Side-chain swaps in a minibinder against Death on curing protein

The target is Death on curing protein from Actinomycetes.

Target sequence: MRYLTAEEIISIGRRIVDENLNVRDFGLVASAAARPSTEAFGLDPYPTLPEKAAALLHSLTTSHPFTDGNKRVAFAVTDVFLKLNGARFDPAAEDELFATVLDIATHALDDVPAITKRIEPLIQAAN

Starting binder sequence: MSIAEKIIKRFDYKALKSPNPLTYEEAKEELKKAVQEAKDLGVSEEDIEKLKDKLAFILFMVRLR

The predicted pose of the binder on its target:
Amino acid sequence: MRYLTAEEIISIGRRIVDENLNVRDFGLVASAAARPSTEAFGLDPYPTLPEKAAALLHSLTTSHPFTDGNKRVAFAVTDVFLKLNGARFDPAAEDELFATVLDIATHALDDVPAITKRIEPLIQAAN
Amino acid sequence: MSIAEKIIKRFDYKALKSPNPLTYEEAKEELKKAVQEAKDLGVSEEDIEKLKDKLAFILFMVRLR
């Protein structure tokens, strides 16, 4: 499993989304970066790639680590995370992905198991 | 720079990065034109699919704006 660092998340956001991306709170970027690899009680709470992606997407979307572009960065960074691990978001699932990101941003969808269920069918092998 | 790369960069600029970016509806229309231009210029079917994926990602960024 390949994970992104906080510095890589910022770099991806600036390269892909907004070259002027401004970090509001670096600690929140660092917390989001650490969440997919976190250990709780000697266990991996996010054992699968879709669960790890859901955790990353949720953290970046809801904690607002940037002054602007949090939804866009959250999606772009999570897609890069998937690609590093041999997967990607299905480009044909635009409507479903958009609804999912909006539901996360509005807290209509606010827990990782539920997010995983929404995004898992929208993830495909890359290549 | 390949034909496909030039088309992608032009679309990215027009739809998202310019001082007067496109609306989502305008960007959808522009994406269709960009794909047709690549076909007219003889870009391979394989490279057309890669082009579509990159344009779709940019369009999604416009939508999330």

Every structure, gain and loss described here is a computational estimate, not a measurement.

What happens when the starting binder takes Lys17Tyr and Arg63Glu? Its Lys17, in helix 1, grazes target Ile16 and Val17. Its Arg63, in helix 3, forms salt bridges with target Glu94 and Asp95 and rests against Phe98.

Result: The mutant scores far below the start and cannot be placed reliably on the target. Glutamate probably repels the acidic residues that arginine attracts, although neither swap is tested alone.

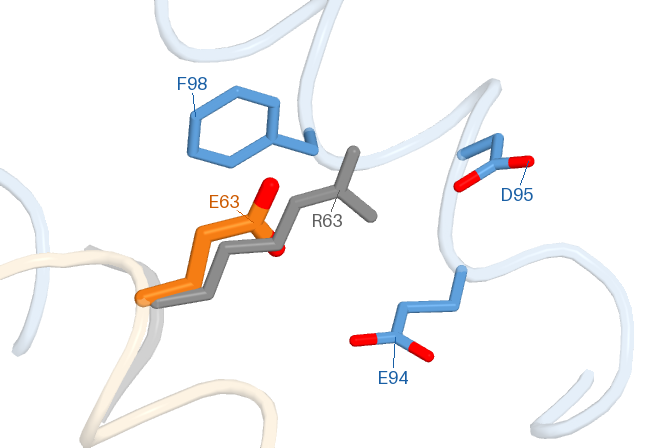
Arg63Glu overlaid on the starting pose near target Glu94, Asp95 and Phe98, with the old side chain gray, the new one orange and target residues blue. Throughout, dashed lines are the polar contacts of just the one model drawn; a bond that most other predictions lack is treated as absent in the text.

How does Leu64Ser fare? Binder Leu64, in helix 3, nestles among target Arg72, Phe75, Phe98 and Val101.

Result: Predicted binding is much weaker than for the start, with no dependable binding position. Small, polar serine likely leaves this mostly hydrophobic pocket unfilled.

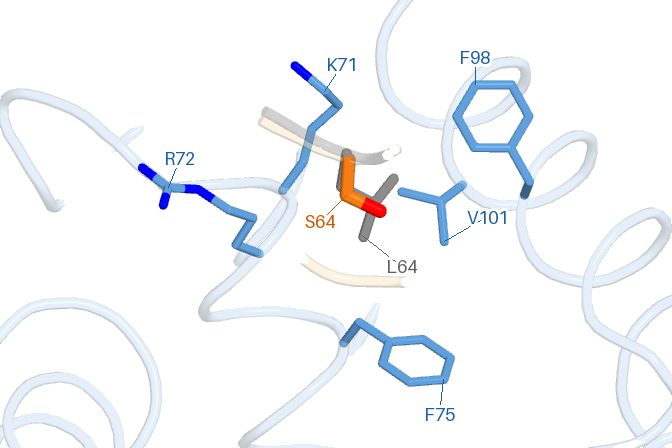
Leu64Ser overlaid on the starting pose, with target Arg72, Phe75, Phe98 and Val101.

What do Lys50Ala and Phe60Leu do together? Both lie in binder helix 3, where Lys50 has no lasting target contact and Phe60 presses against target Phe75, Glu94, Leu97 and Phe98.

Result: This mutant scores above the start and becomes the current lead, carrying both swaps forward. Leu60 keeps the same partners, and Ala50 stays off the target. Leucine may fit this largely nonpolar patch more easily than a rigid ring, but either swap could account for the gain.

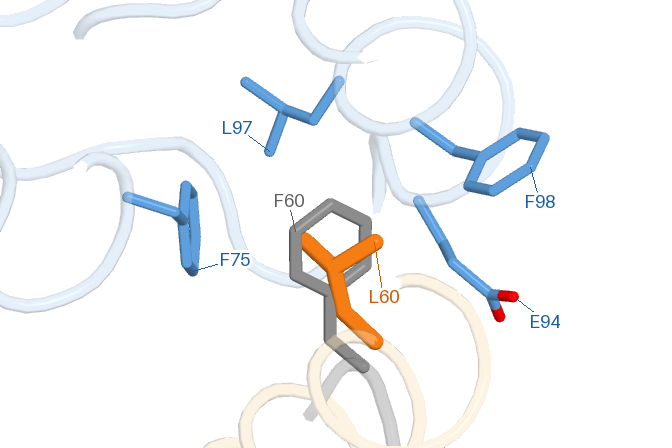
Phe60Leu among target Phe75, Glu94, Leu97 and Phe98.

What follows from Phe57His? In the current lead, Phe57 of helix 3 lies against target Phe75 and Asp79.

Result: The swap is predicted to be very harmful. The binder docks differently, with His57 against target Arg35. A smaller, more polar ring may be unable to hold the original hydrophobic contact.

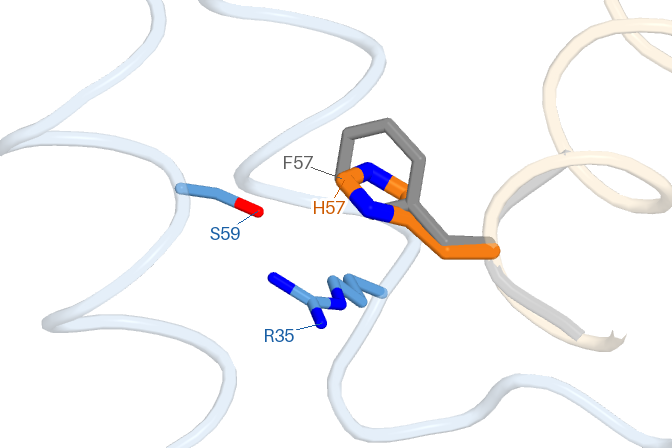
Phe57His with target Arg35 and Ser59, the lead overlaid on the mutant's pose.

How does Leu60Lys compare with the current lead? Binder Leu60 touches target Phe75, Glu94, Leu97 and Phe98.

Result: It scores far below the lead, and its placement is uncertain. Burying a charge among nonpolar side chains probably costs more than pairing with target Glu94 could repay.

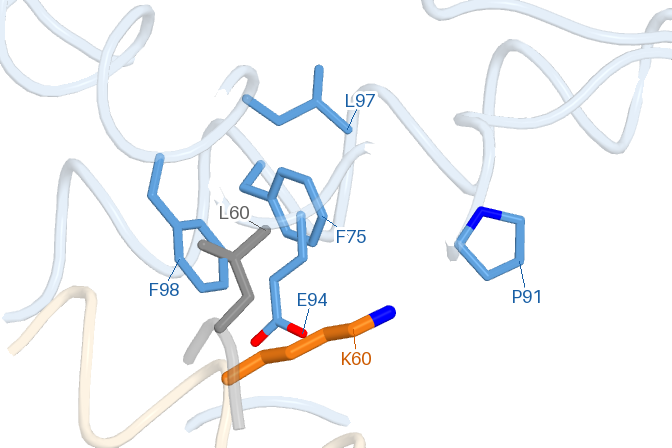
Leu60Lys beside target Phe75, Glu94, Leu97 and Phe98.

What is the effect of Leu64Val? The lead's Leu64 contacts target Arg72, Phe98 and Val101.

Result: Predicted binding is far weaker, and no trustworthy complex emerges. Valine is hydrophobic too, but it is shorter and branches next to the backbone, so it may both lack reach and suit the helix less well.

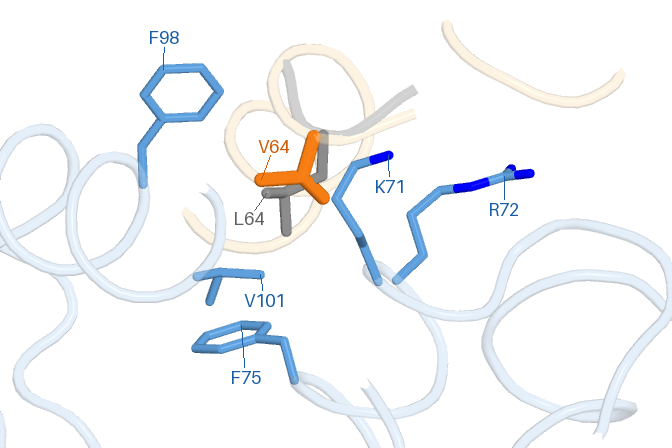
Leu64Val overlaid on the lead's pose, with target Arg72, Phe98 and Val101.

And Leu64Trp? This replaces the same binder leucine, next to target Arg72, Phe98 and Val101, with a large aromatic side chain.

Result: The mutant falls far below the current lead, without a clear docking position. The pocket is probably too tight for tryptophan.

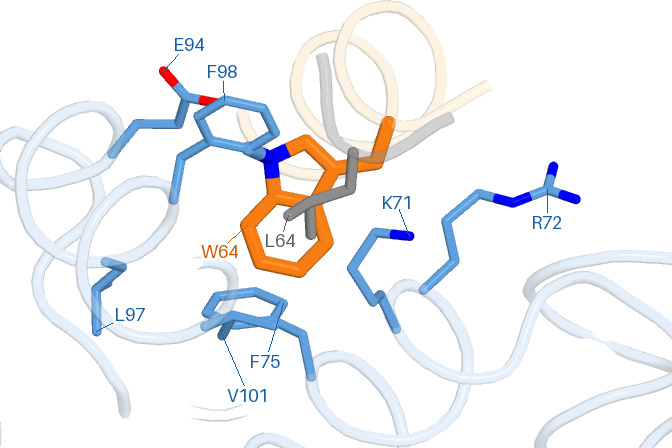
Leu64Trp among target Arg72, Phe75, Leu97, Phe98 and Val101.

What does Leu60Tyr do? It puts a phenol ring where the binder's leucine meets target Phe75, Glu94, Leu97 and Phe98.

Result: It is predicted to be strongly harmful, leaving the binder's position unresolved. Since the start accommodates phenylalanine here, the likely trouble is the hydroxyl, which adds length and needs a hydrogen-bond partner.

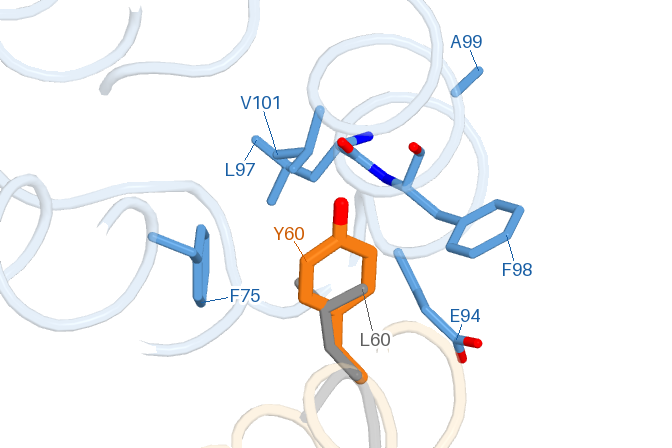
Leu60Tyr overlaid on the lead's pose, with target Phe75, Glu94, Leu97 and Phe98.

Where does Leu64Ala rank? The binder side chain that touches target Arg72, Phe98 and Val101 becomes a methyl group.

Result: It scores far below the current lead and has no reliable placement. Alanine favors helices, so lost packing is a likelier cause than a disturbed backbone.

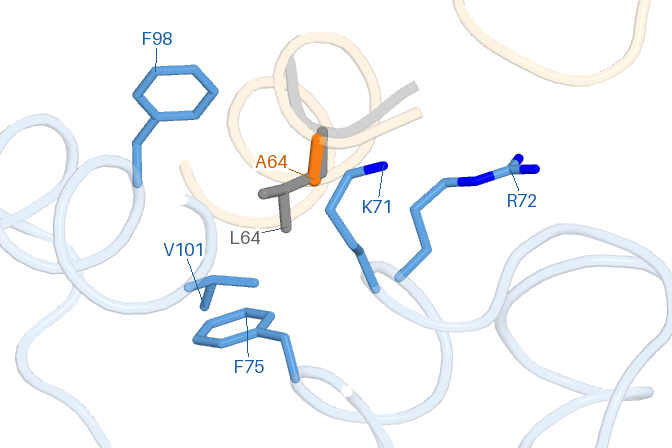
Leu64Ala overlaid on the lead's pose, with target Arg72, Phe98 and Val101.

What comes of Ser18Gly? Ser18 sits in a binder loop and makes no consistent contact with the target.

Result: Predicted binding is weaker than for the lead, and the binder sits differently. Gly18 also stays off the target, so contacts do not explain the drop; added loop flexibility is one possibility.

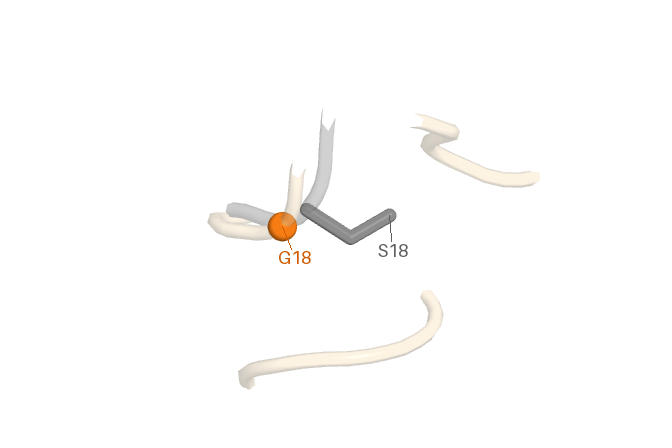
Ser18Gly, with the lead overlaid on the mutant's pose and no target residue close enough to draw.

How does the binder respond to Met61Asp? Its Met61, in helix 3, leans on target Arg72.

Result: The swap is predicted to be very harmful, and the model cannot settle on a complex. Despite the nearby positive charge, short, acidic aspartate probably cannot replace methionine's packing along the arginine side chain.

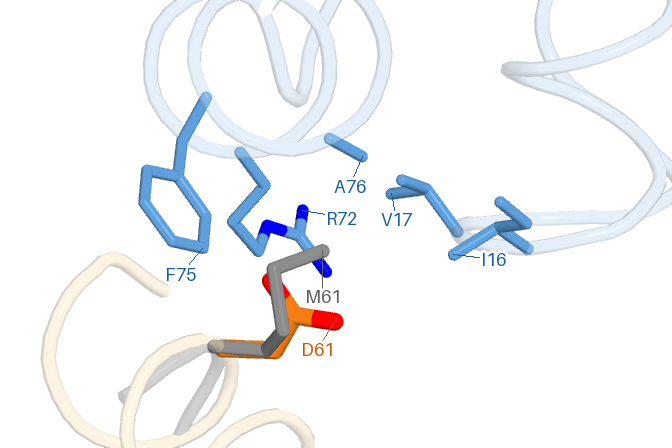
Met61Asp overlaid on the lead's pose, with target Ile16, Arg72 and Phe75.

What about Arg65Pro? Arg65, the binder's terminal residue just past helix 3, rests against target Arg72.

Result: The mutant scores far below the current lead, with its docking in doubt. Proline lacks both a long side chain and a backbone amide hydrogen, so it may lose that contact and distort the helix end beside binder Leu64.

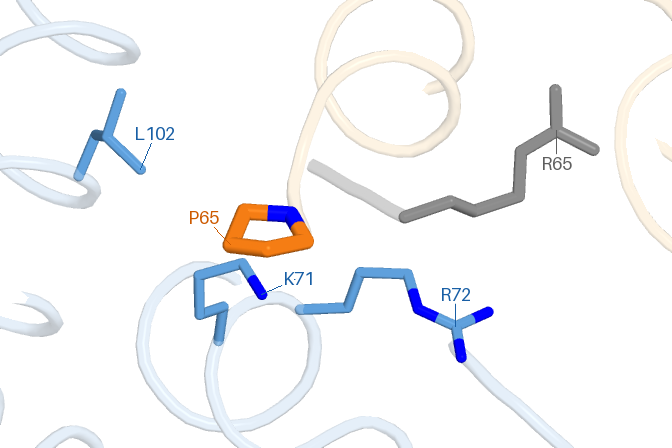
Arg65Pro overlaid on the lead's pose, with target Lys71, Arg72 and Leu102.

How do Asp53Glu and Met61Tyr fare as a pair? In binder helix 3, Asp53 forms a salt bridge with target Arg88 and touches Pro91, while Met61 meets target Arg72.

Result: Predicted binding is weaker than for the lead. Glu53 keeps the aspartate's contacts, and Tyr61 spreads over target Ile16, Arg72, Phe75 and Ala76. Binder Phe57 trades target Asp79 for Asp90, and binder Arg63 adds packing against target Glu94. However, hydrogen bonds disappear from binder Lys17 to the target's Ile16 backbone and from binder Tyr24 to target Glu94. The larger side chains may shift the interface, though their effects cannot be separated.

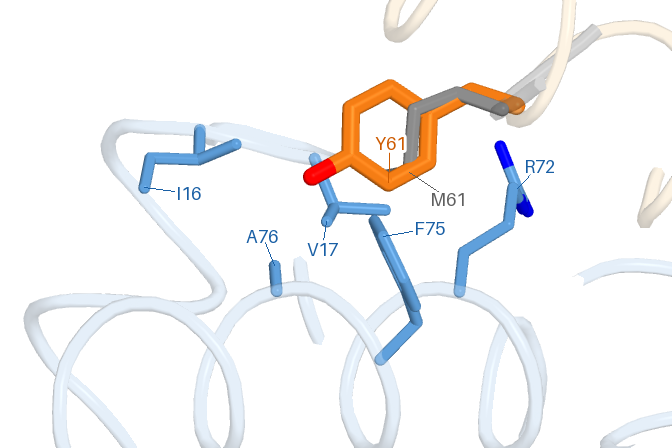
Met61Tyr beside target Ile16, Arg72, Phe75 and Ala76.

What happens with Lys17Trp plus Leu60Asp? The lead's Lys17 hydrogen-bonds to the backbone of target Ile16, and its Leu60 sits against target Phe75, Glu94, Leu97 and Phe98.

Result: The pair scores far below the lead and yields no convincing complex. An acid in a hydrophobic patch beside target Glu94 is a plausible cause, but the tryptophan may contribute.

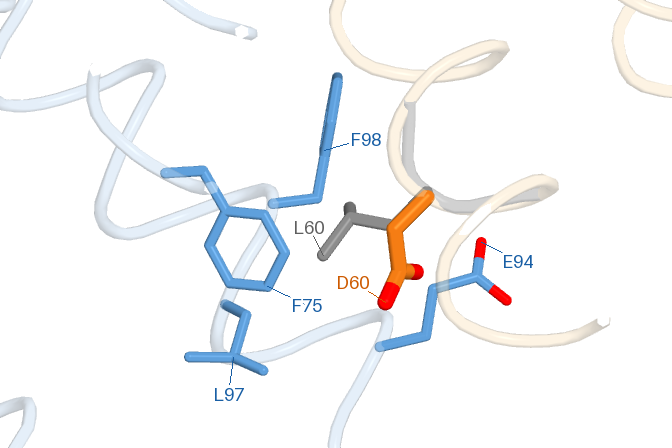
Leu60Asp overlaid on the lead's pose, with target Phe75, Glu94, Leu97 and Phe98.

What is the effect of Glu49Gln? Glu49, in binder helix 3, has no persistent partner on the target.

Result: Predicted binding is much stronger, and the mutant becomes the current lead. Gln49 has no regular target contact either, so contacts leave the gain unexplained. Removing a negative charge might ease the approach to the target's acidic residues.

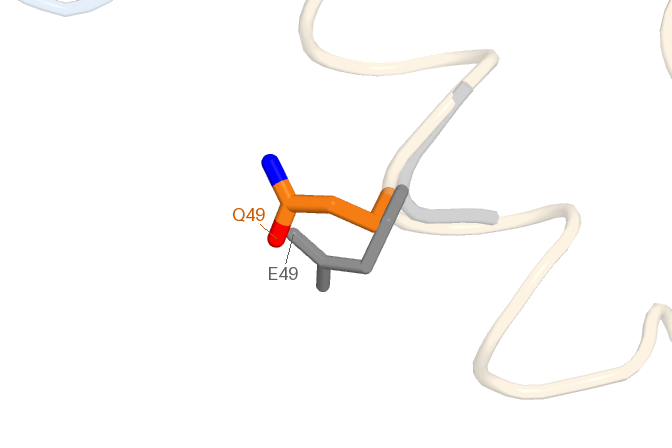
Glu49Gln, with no target residue close enough to draw.

How does Asp53Tyr compare with this lead? Binder Asp53 still pairs with target Arg88 and touches Pro91.

Result: It scores below the lead. Tyr53 hydrogen-bonds to target Asp79 and Lys83 and lies against Lys83, Arg88 and Pro91, but these contacts apparently do not make up for the lost salt bridge.

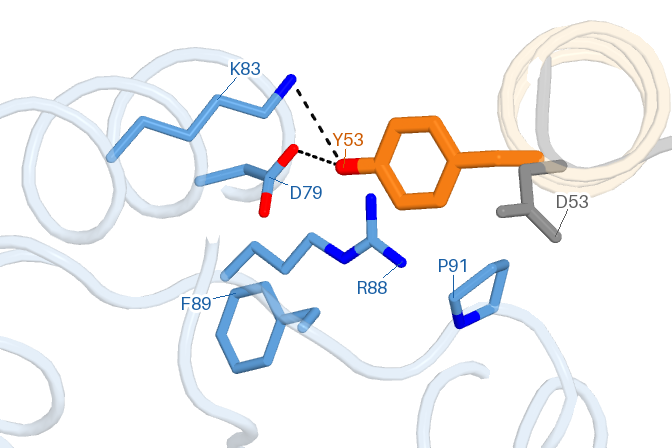
Asp53Tyr among target Asp79, Lys83, Arg88 and Pro91.

What does Leu16Gln do? Binder Leu16, in helix 1, only brushes target Arg72.

Result: The swap is predicted to be helpful and is kept. Gln16 hydrogen-bonds to the backbone of target Ile16. Binder Phe57 moves from target Ile16 and Ala76 to Phe89 and Pro91, binder Met61 gains contact with target Ile16, and binder Leu59 leaves target Glu94. The amide may anchor helix 1 through a bond that leucine's side chain cannot make.

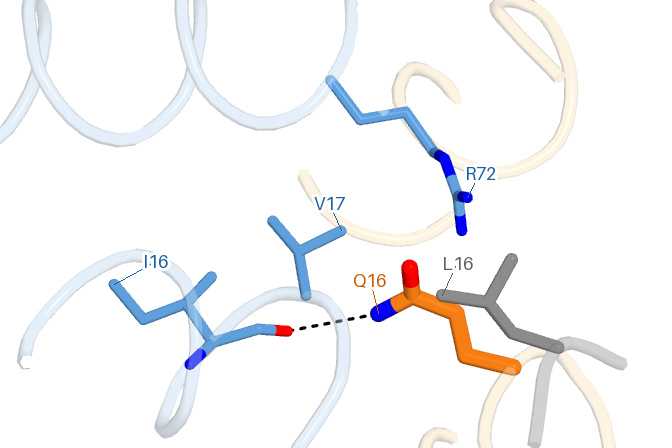
Leu16Gln near target Ile16, Val17 and Arg72.

The best design of the series carries Leu16Gln, Glu49Gln, Lys50Ala and Phe60Leu. It scores far above the start, and its interface is predicted with confidence.

Final binder sequence: MSIAEKIIKRFDYKAQKSPNPLTYEEAKEELKKAVQEAKDLGVSEEDIQALKDKLAFILLMVRLR

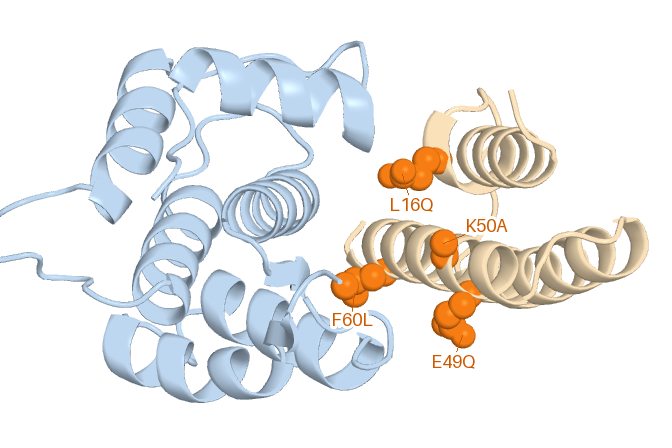
The whole final complex, with the target pale blue, the binder pale orange and side chains that differ from the start as orange spheres.

The predictions favor a binder whose helix 3 lays a hydrophobic face across target Phe75, Leu97, Phe98 and Val101. Leucine is the preferred residue at binder positions 60 and 64. Position 60 also accommodates phenylalanine, while smaller, larger and polar replacements at 64 all score far lower. Binder Phe57 and Met61 complete this face, with Arg65 resting on target Arg72.

Around that core, the predictions favor matched polar groups: binder Asp53 with target Arg88, binder Arg63 with target Glu94 and Asp95, binder Tyr24 with target Glu94, and binder Gln16 with the target's Ile16 backbone. Away from the interface, they prefer glutamine to glutamate at binder position 49 and serine to glycine at 18. They disfavor charged or polar groups in the hydrophobic face, proline at the binder's end and, probably, an acid at 63. Extra contacts are not predicted to pay here when they cost an existing salt bridge or hydrogen bonds.